An arginine on a strand of probable N-acetyltransferase 14 is the landmark of this site, forming a basic patch with neighbouring lysines. Nearby runs a loop that mixes acidic and hydrophobic side chains.

Target sequence: MPLREIDYGTKDYQQMLDLRYQVLRKPLGLEFTSEELDRGKKDILLGCFDDDELQGCCMLTDKGNGVAKLRQMAVRNGLQGTGIGRMLMIFAETVARDKGFKKLIMHARKSAVGFYEKLGYKIEGDEFLELTIPHYVMEKDL

Starting antibody Fv: VH: QVQLVQSGAEVKKPGASVKVSCKASGYNFLDYYLHWVRQAPGQGLEWMGYIYPEDGIIKYNEKFKGKATMTSDTSASTAYMELSSLRSDDTAVYYCARLPRSPRGKDSYWGQGTTVTVSS VL: DIVMTQSPSTLSASVGDRVTITCKASQSVDKWLAWYQQKPGKAPKLLISDATKLQSGVPSRFSGSGSGTEFTLTISSLQPDDFATYFCQQIGSHPFTFGQGTKLEIK

Predicted structure:
């Protein structure tokens, strides 16, 4: 499956918005705002494709001081557990290193902690709620 | 130091609208949920909803859907709440607040409150 | 909506007394409960997060306990500064409901 950066405002970007909506927003009754989408112009957008169809995505946001935050990890329903998330994470780390970042962080759902631990991420701090779902901050030095 | 500074008190007639502002300083506005909480005279606290600027998330208490509209201007680190079609039972102090983001998120910060009085 | 019911609604006590305030949830909120103190004309002040975690700068005479559906705020020896209204709030499920409050008055 080709892994590539997604350019803002393209057809690939529209697929990313649709996937993020279906996987992350619709289940919680949430929508995107125009302000949030406009801020996405500054983020690094990453996708995993099969014959030009987006199968999974994530994004990297610069938090300063050499830290990137991984956000909006989404894999198409029915494709979870097929290795797409792992491929995206490896690609995200490669892209982050190439852009000079020294650390990746994320807010990991409690149910996903094992996945990130297998990729070398460690828990930082205590469990918290985000969108009423248990999470941990997880991080890895690049 | 974290501060939340709200706009001043408002006196309105029934049917009018009011827009309350909440300017944040001392932290990155994008990184934290900002909540709205109201308190009618002599009454308890009532959660109205929140905004999470980084992900563009807005969640309303269903009771206030259609009554309240929450927006933000991230370049100004300012949140807004507009109340429409005001009635006398909308008379309250309206707070913006950074509540504990997580159970381990130990701090809260509250604006000074904005008194909205609706009288005919 | 999860209903948070505080008891008592009003409590009269003297300086030096030990007091307890109970908050009951209509459904489990796990540990996701906060306690606030509010004085007249002021915004609420967070005392306790995660049911039991005392906030920085809050005197150690305050403590919280409980999980699931029943929670208690305890003040081990009342001081003059403690006469206020106390609220619990659950943050386990939307909407994030508050208890109706407990007014702690000087006897």
């Amino acid at each position: 499956m080709p892994l590539r950066e997604i350019d803002y405002g393209t057809k690939d970007y529209q697929q990313m918005l649709d996937l993020r909506y279906q996987v992350l927003r619709k289940p919680l009754g949430l929508e995107f705002t125009s302000e949030e989408l406009d801020r996405g112009k500054k983020d690094i957008l990453l996708g995993c494709f099969d014959d030009d169809e987006l199968q999974g995505c994530c994004m990297l946001t610069d938090k300063g001081n050499g830290v990137a935050k991984l956000r909006q990890m989404a894999v198409r329903n029915g494709l979870q557990g097929t290795g797409i998330g792992r491929m995206l994470m490896i690609f995200a780390e490669t892209v982050a290193r190439d852009k000079g970042f020294k650390k990746l962080i994320m807010h990991a759902r409690k149910s996903a902690v094992g996945f990130y631990e297998k990729l070398g991420y460690k828990i930082e701090g205590d469990e918290f709620l985000e969108l009423t779902i248990p999470h941990y901050v997880m991080e890895k030095d690049l | 130091q974290v501060q939340l500074v709200q706009s001043g008190a408002e006196v309105k007639k029934p049917g009018a609208s009011v827009k309350v502002s909440c300017k944040a300083s001392g932290y990155n506005f994008l990184d934290y949920y900002l909540h709205w909480v109201r308190q009618a005279p002599g009454q308890g606290l009532e959660w109205m909803g929140y905004i999470y600027p980084e992900d563009g998330i807005i969640k309303y208490n269903e009771k206030f859907k259609g009554k309240a509209t929450m927006t933000s201007d991230t370049s100004a680190s300012t949140a807004y709440m507009e109340l429409s079609s005001l009635r006398s039972d909308d008379t309250a102090v309206y707070y913006c607040a950074r509540l504990p983001r997580s159970p381990r998120g130990k701090d809260s910060y509250w604006g000074q409150g904005t008194t909205v009085t609706v009288s005919s | 909506d999860i209903v948070m019911t505080q008891s008592p609604s009003t409590l009269s006590a003297s300086v030096g007394d030990r007091v307890t305030i109970t908050c009951k949830a209509s459904q489990s909120v796990d540990k996701w409960l906060a306690w606030y103190q509010q004085k007249p004309g002021k915004a609420p002040k967070l005392l306790i997060s995660d049911a039991t975690k005392l906030q920085s700068g809050v005197p150690s005479r305050f403590s919280g306990s409980g999980s699931g559906t029943e929670f208690t705020l305890t003040i081990s020896s009342l001081q003059p500064d403690d006469f206020a209204t106390y609220f619990c709030q659950q943050i386990g499920s939307h909407p994030f409901t508050f208890g109706q409050g407990t007014k702690l008055e000087i006897k």

HC and LC mark the binder's heavy and light chains, each numbered sequentially. The parent is the best design so far. All structures, and all gains, losses and ties, are computational estimates rather than measurements.

## Candidate 1

Problem: Would the binder bind better or worse after HC Y50S?

Solution: Far worse, by prediction. HC Tyr50, in CDR-H2, only brushes target Leu131, which hardly explains so large a loss. Its ring may support neighbouring binder residues in a way serine cannot.

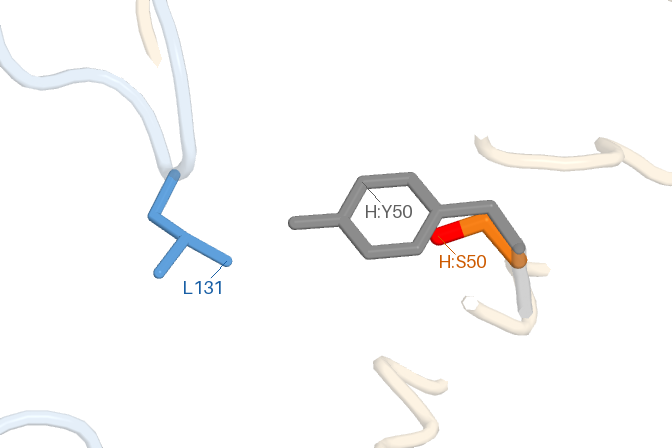
HC Y50S overlaid on the parent's pose, with the old side chain gray, the new one orange and target Leu131 blue. These views use one predicted model apiece and draw its polar contacts as dashes; the text follows the consensus of the predictions, so the two can differ.

## Candidate 2

Problem: Is the LC W32A variant likely to gain or lose affinity?

Solution: It is predicted to lose a great deal. LC Trp32, in CDR-L1, rests against target Glu127 and Leu129. The variant cannot be placed reliably, but alanine's methyl group presumably leaves that surface uncovered.

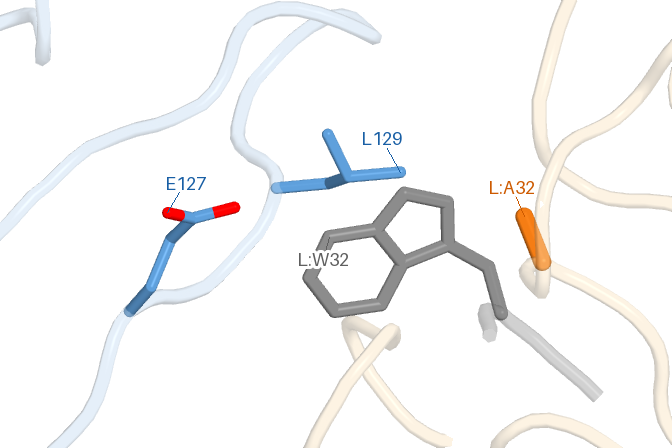
LC W32A beside target Glu127 and Leu129.

## Candidate 3

Problem: How does HC Y33V/R101L affect the thermodynamic favourability of binding?

Solution: Computed favourability drops sharply. HC Tyr33 in CDR-H1 lies against target Glu130, while HC Arg101 in CDR-H3 grazes target Leu129. Valine may be too short to replace the ring, though neither substitution is tested alone.

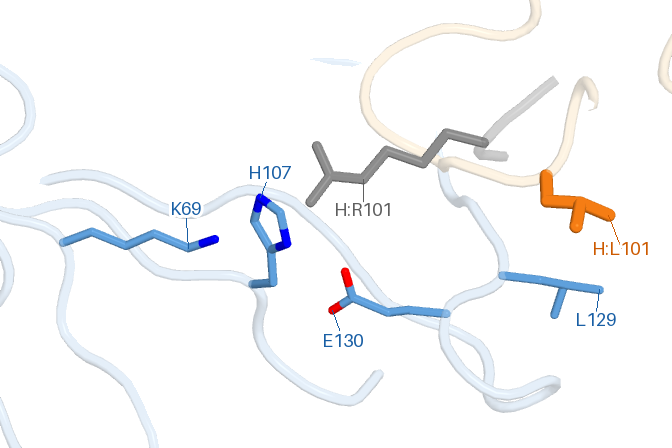
HC R101L overlaid on the parent's pose, near target Leu129 and Glu130.

## Candidate 4

Problem: Would binding be better or worse after HC I57Y/LC G92T?

Solution: Much worse, as modelled. HC Ile57 in CDR-H2 nestles against target Leu30 and Leu131, a good hydrophobic match. LC Gly92 in CDR-L3 skims target Leu129 and Thr132. Both substitutions add bulk, so either could crowd the interface.

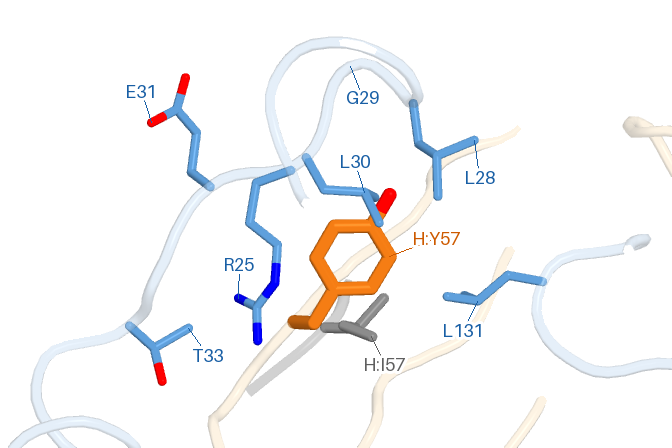
HC I57Y overlaid on the parent's pose, near target Leu30 and Leu131.

## Candidate 5

Problem: Is HC S102R/LC S93G likely to raise or lower affinity?

Solution: Predicted affinity falls. HC Ser102 lightly touches target Phe128, as LC Ser93 does target Thr132. Arginine may fit poorly, or glycine may loosen CDR-L3, but such faint contacts do not settle the cause.

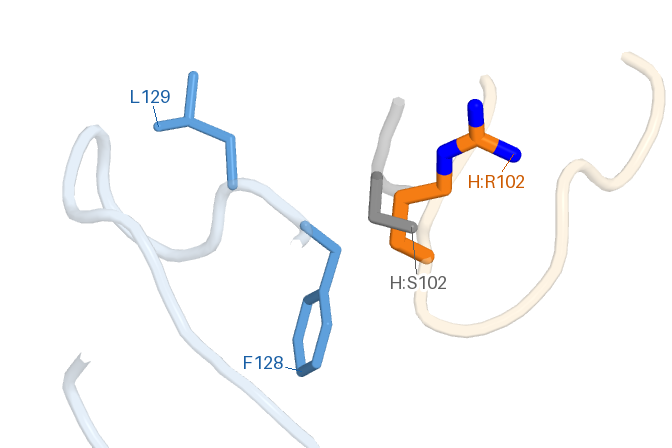
HC S102R beside target Phe128 and Leu129.

## Candidate 6

Problem: What happens to the favourability of binding with HC Y33R?

Solution: It goes down steeply in the prediction. Arginine might seem a natural partner for target Glu130, yet no dependable bound structure emerges. The parent's tyrosine leans on that glutamate, suggesting that ring shape matters more here than opposite charge.

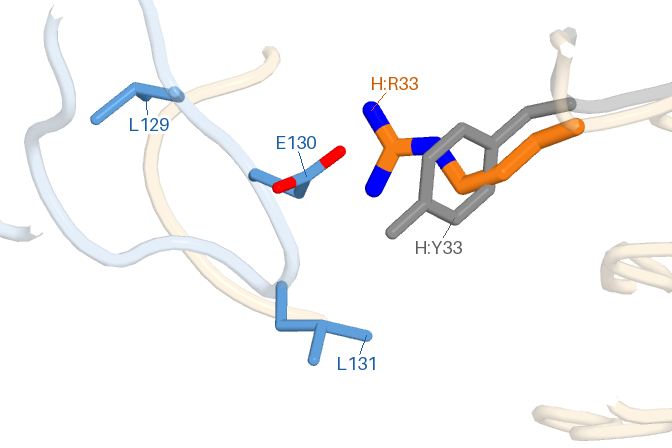
HC Y33R overlaid on the parent's pose, near target Leu129, Glu130 and Leu131.

## Candidate 7

Problem: Would the antibody bind better or worse after HC E54Q?

Solution: Far worse binding is expected. HC Glu54 in CDR-H2 forms salt bridges with target Lys63, Lys69 and the landmark Arg71, while its backbone hydrogen-bonds to target Arg39 and Arg71. Glutamine is similar in size but neutral, so the missing charge is the likely cause.

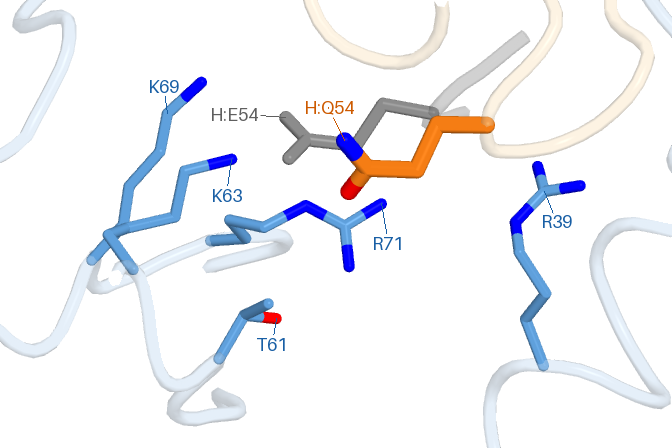
HC E54Q overlaid on the parent's pose, among target Lys63, Lys69 and Arg71.

## Candidate 8

Problem: Should the HC D55Y variant gain or lose affinity?

Solution: A large loss is predicted. HC Asp55 pairs with target Arg71 and hydrogen-bonds to target Gln72 and, through its backbone, Arg25. Tyrosine would ease repulsion from target Glu36, but losing the salt bridge and accommodating a ring probably cost more.

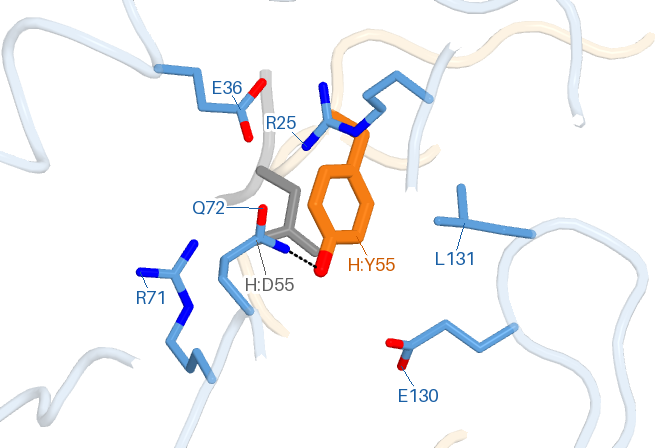
HC D55Y among target Arg25, Glu36, Arg71 and Gln72.

## Candidate 9

Problem: How is the favourability of binding affected by HC Y33N/G56I/R104S?

Solution: It is computed to fall a long way. HC Tyr33's ring is taken away from target Glu130. HC Gly56, close to target Glu31, Thr33, Glu36 and Arg39, becomes hydrophobic in polar surroundings. HC Arg104, which just reaches target Glu124 and Val137, is shortened. Any of these could contribute.

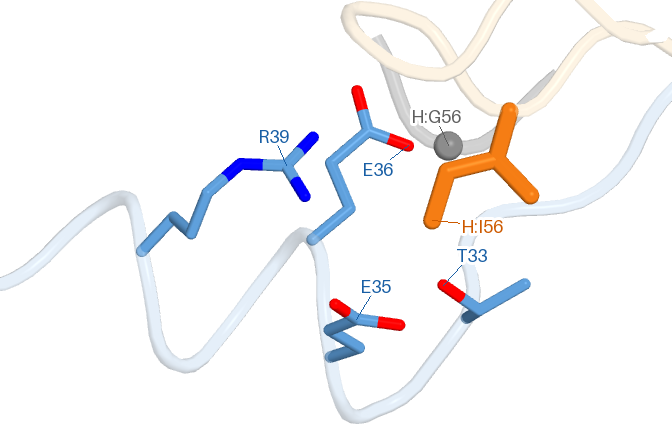
HC G56I beside target Thr33, Glu35, Glu36 and Arg39.

## Candidate 10

Problem: Would the binder bind better or worse after HC R101I?

Solution: Better, by prediction, and this becomes the parent. Arginine only grazes target Leu129; isoleucine lightly touches both Leu129 and Phe128. Elsewhere, HC Lys106 and LC Trp32 settle against target Phe128, and HC Lys106 hydrogen-bonds to the backbone of target Glu127. A compact hydrophobic residue may help CDR-H3 seat against this loop.

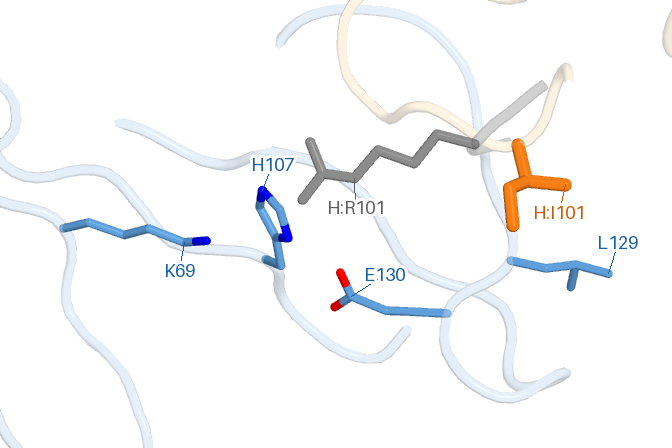
HC R101I near target Lys69, His107, Leu129 and Glu130.

## Candidate 11

Problem: On this new parent, is HC E54Q likely to gain or lose affinity?

Solution: Again it is predicted to lose heavily. HC Glu54 still bridges to target Lys63, Lys69 and Arg71 in the parent, and the altered CDR-H3 apparently cannot compensate for neutralising it.

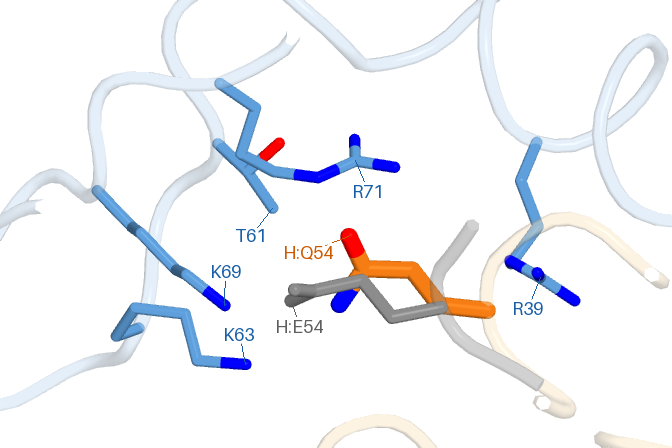
HC E54Q overlaid on the parent's pose, near target Arg39, Lys63, Lys69 and Arg71.

## Candidate 12

Problem: How does HC L99T/LC G92S affect the thermodynamic favourability of binding?

Solution: Computed favourability goes up, and both substitutions are kept. HC position 99 has no lasting target contact before or after, and LC Ser92 skims target Leu129 and Thr132 as glycine does.

The benefit may be indirect. HC Tyr33 gains a hydrogen bond to the backbone of target Leu131, and HC Tyr52 now lies against and hydrogen-bonds to target Glu130. In exchange, HC Pro103 leaves target His107, and hydrogen bonds disappear from HC Thr74 to target Arg39 and from HC Lys106 to target Glu127. Neither substitution can be credited alone.

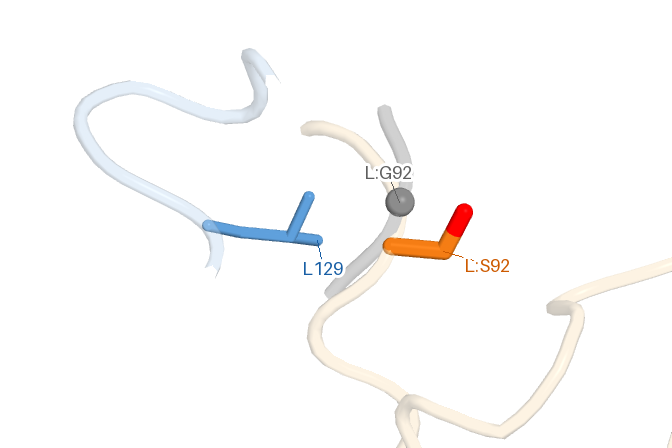
LC G92S beside target Leu129.

## Candidate 13

Problem: Would binding be better or worse after HC Y52L/HC S108T/LC I91V?

Solution: Better, as modelled, and all three pass into the parent. HC Leu52 gives up tyrosine's contacts with target Glu130 but stays against target Leu131, a suitable hydrophobic partner. HC Thr108 makes no persistent contact, LC Val91 still brushes target Leu129, and HC Pro103 gains packing against target Asp126. The contacts do not reveal which substitution helps.

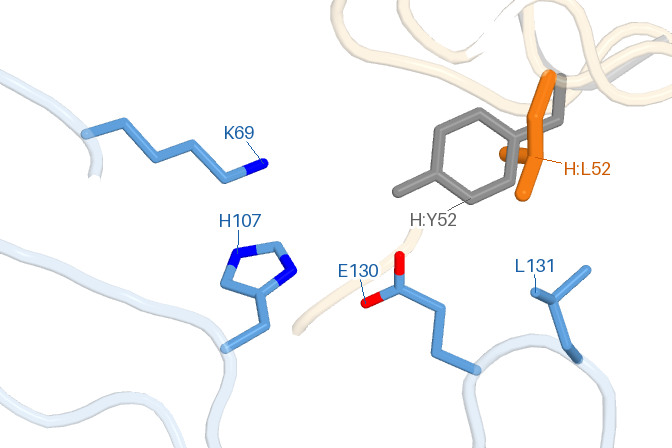
HC Y52L near target Glu130 and Leu131.

## Candidate 14

Problem: Is HC Y50S likely to gain or lose affinity on the current parent?

Solution: Likely neither; predicted affinity holds, and the parent keeps tyrosine. Serine loses the ring's packing against target Leu131, but LC His94 picks up contact with that leucine. This compensation may explain the contrast with candidate 1: a substitution's effect depends on its surroundings.

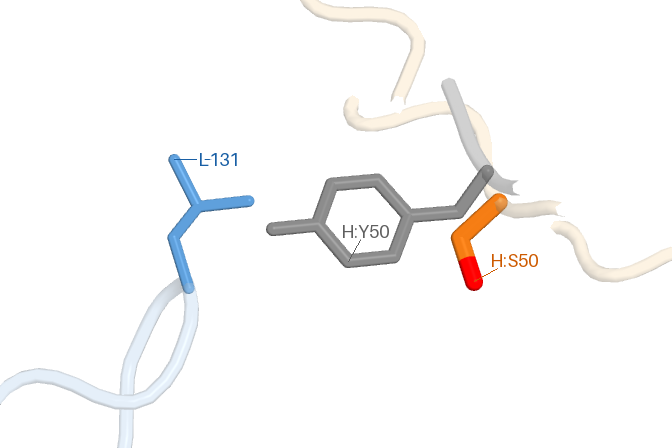
HC Y50S beside target Leu131.

## Candidate 15

Problem: What does HC D55W/LC W32F/LC F96H do to the favourability of binding?

Solution: It drops greatly in the prediction. HC Asp55's salt bridge to target Arg71 is forfeited, a smaller ring replaces LC Trp32 against target Glu127, Phe128 and Leu129, and a more polar one replaces LC Phe96 against target Thr132. Candidates 2 and 8 make the first two substitutions plausible suspects, without separating them.

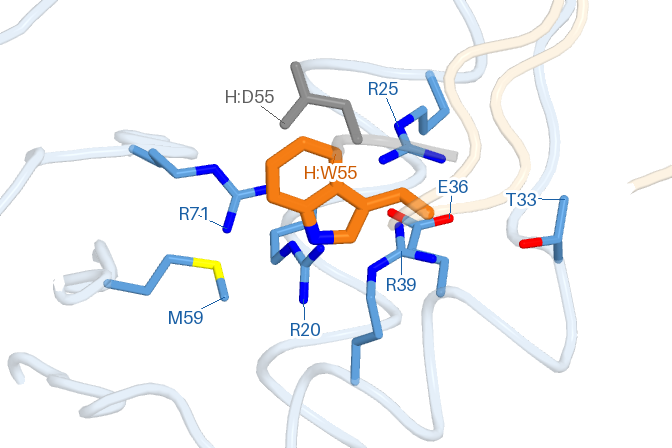
HC D55W overlaid on the parent's pose, near target Arg25, Glu36, Arg39 and Arg71.

## Candidate 16

Problem: Would the antibody bind better or worse after HC L34M/S102P?

Solution: Far worse, by prediction. HC Leu34 has no stable target contact, whereas HC Ser102 now sits against target Phe128. Proline could distort CDR-H3, or methionine could disturb the binder's interior; without a trustworthy bound structure, both remain guesses.

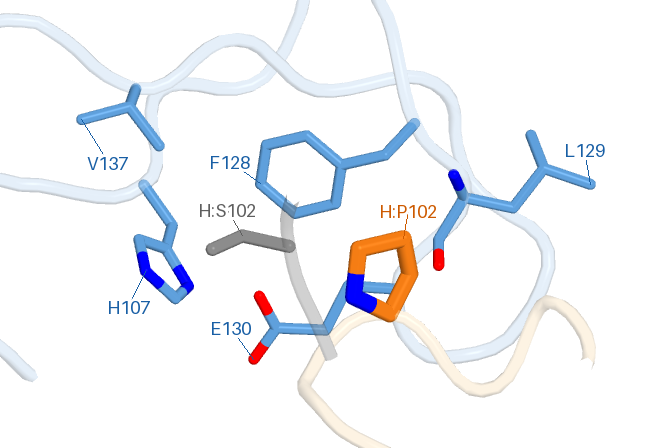
HC S102P overlaid on the parent's pose, near target His107, Phe128 and Val137.

## The resulting design

Candidate 13 is the best overall and is predicted to bind far better than the start. It carries HC Y52L/L99T/R101I/S108T and LC I91V/G92S.

Final sequence: VH: QVQLVQSGAEVKKPGASVKVSCKASGYNFLDYYLHWVRQAPGQGLEWMGYILPEDGIIKYNEKFKGKATMTSDTSASTAYMELSSLRSDDTAVYYCARTPISPRGKDTYWGQGTTVTVSS VL: DIVMTQSPSTLSASVGDRVTITCKASQSVDKWLAWYQQKPGKAPKLLISDATKLQSGVPSRFSGSGSGTEFTLTISSLQPDDFATYFCQQVSSHPFTFGQGTKLEIK

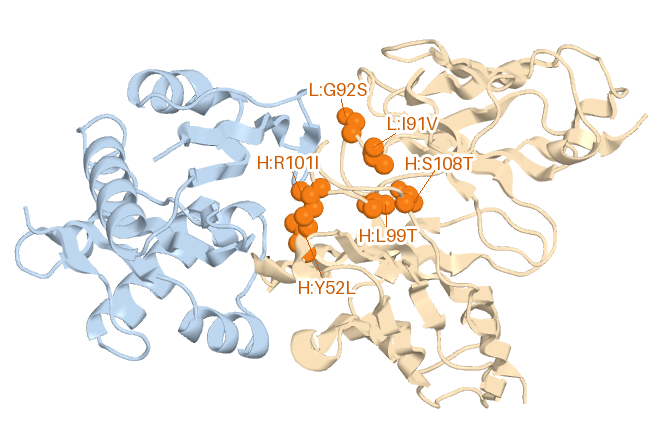
The whole final complex, with the target pale blue, the binder pale orange and side chains that differ from the start as orange spheres.

At the target's basic patch, the predictions favour acidic side chains: HC Glu54 facing Lys63, Lys69 and Arg71, and HC Asp55 facing Arg71. HC Asp31 also pairs with target Lys63, though it is never varied.

Along the target loop from Asp126 to Thr132, they favour aromatic and compact hydrophobic residues. LC Trp32 covers target Glu127 to Leu129, HC Ile101 rests against target Glu130, and small HC Ser102 joins HC Pro103 at target Phe128. HC Tyr50, Leu52 and Ile57 surround target Leu131, whose backbone hydrogen-bonds to HC Tyr33.

The predictions argue against neutralising HC Glu54, putting a bulky ring at HC 55, stripping LC Trp32 of its ring or exchanging HC Tyr33 for arginine. Shrinking HC Tyr50 is tolerated only in the later setting. Extra bulk at HC 56 or 57, and arginine or proline at HC 102, also look unfavourable, although that evidence comes only from combined substitutions.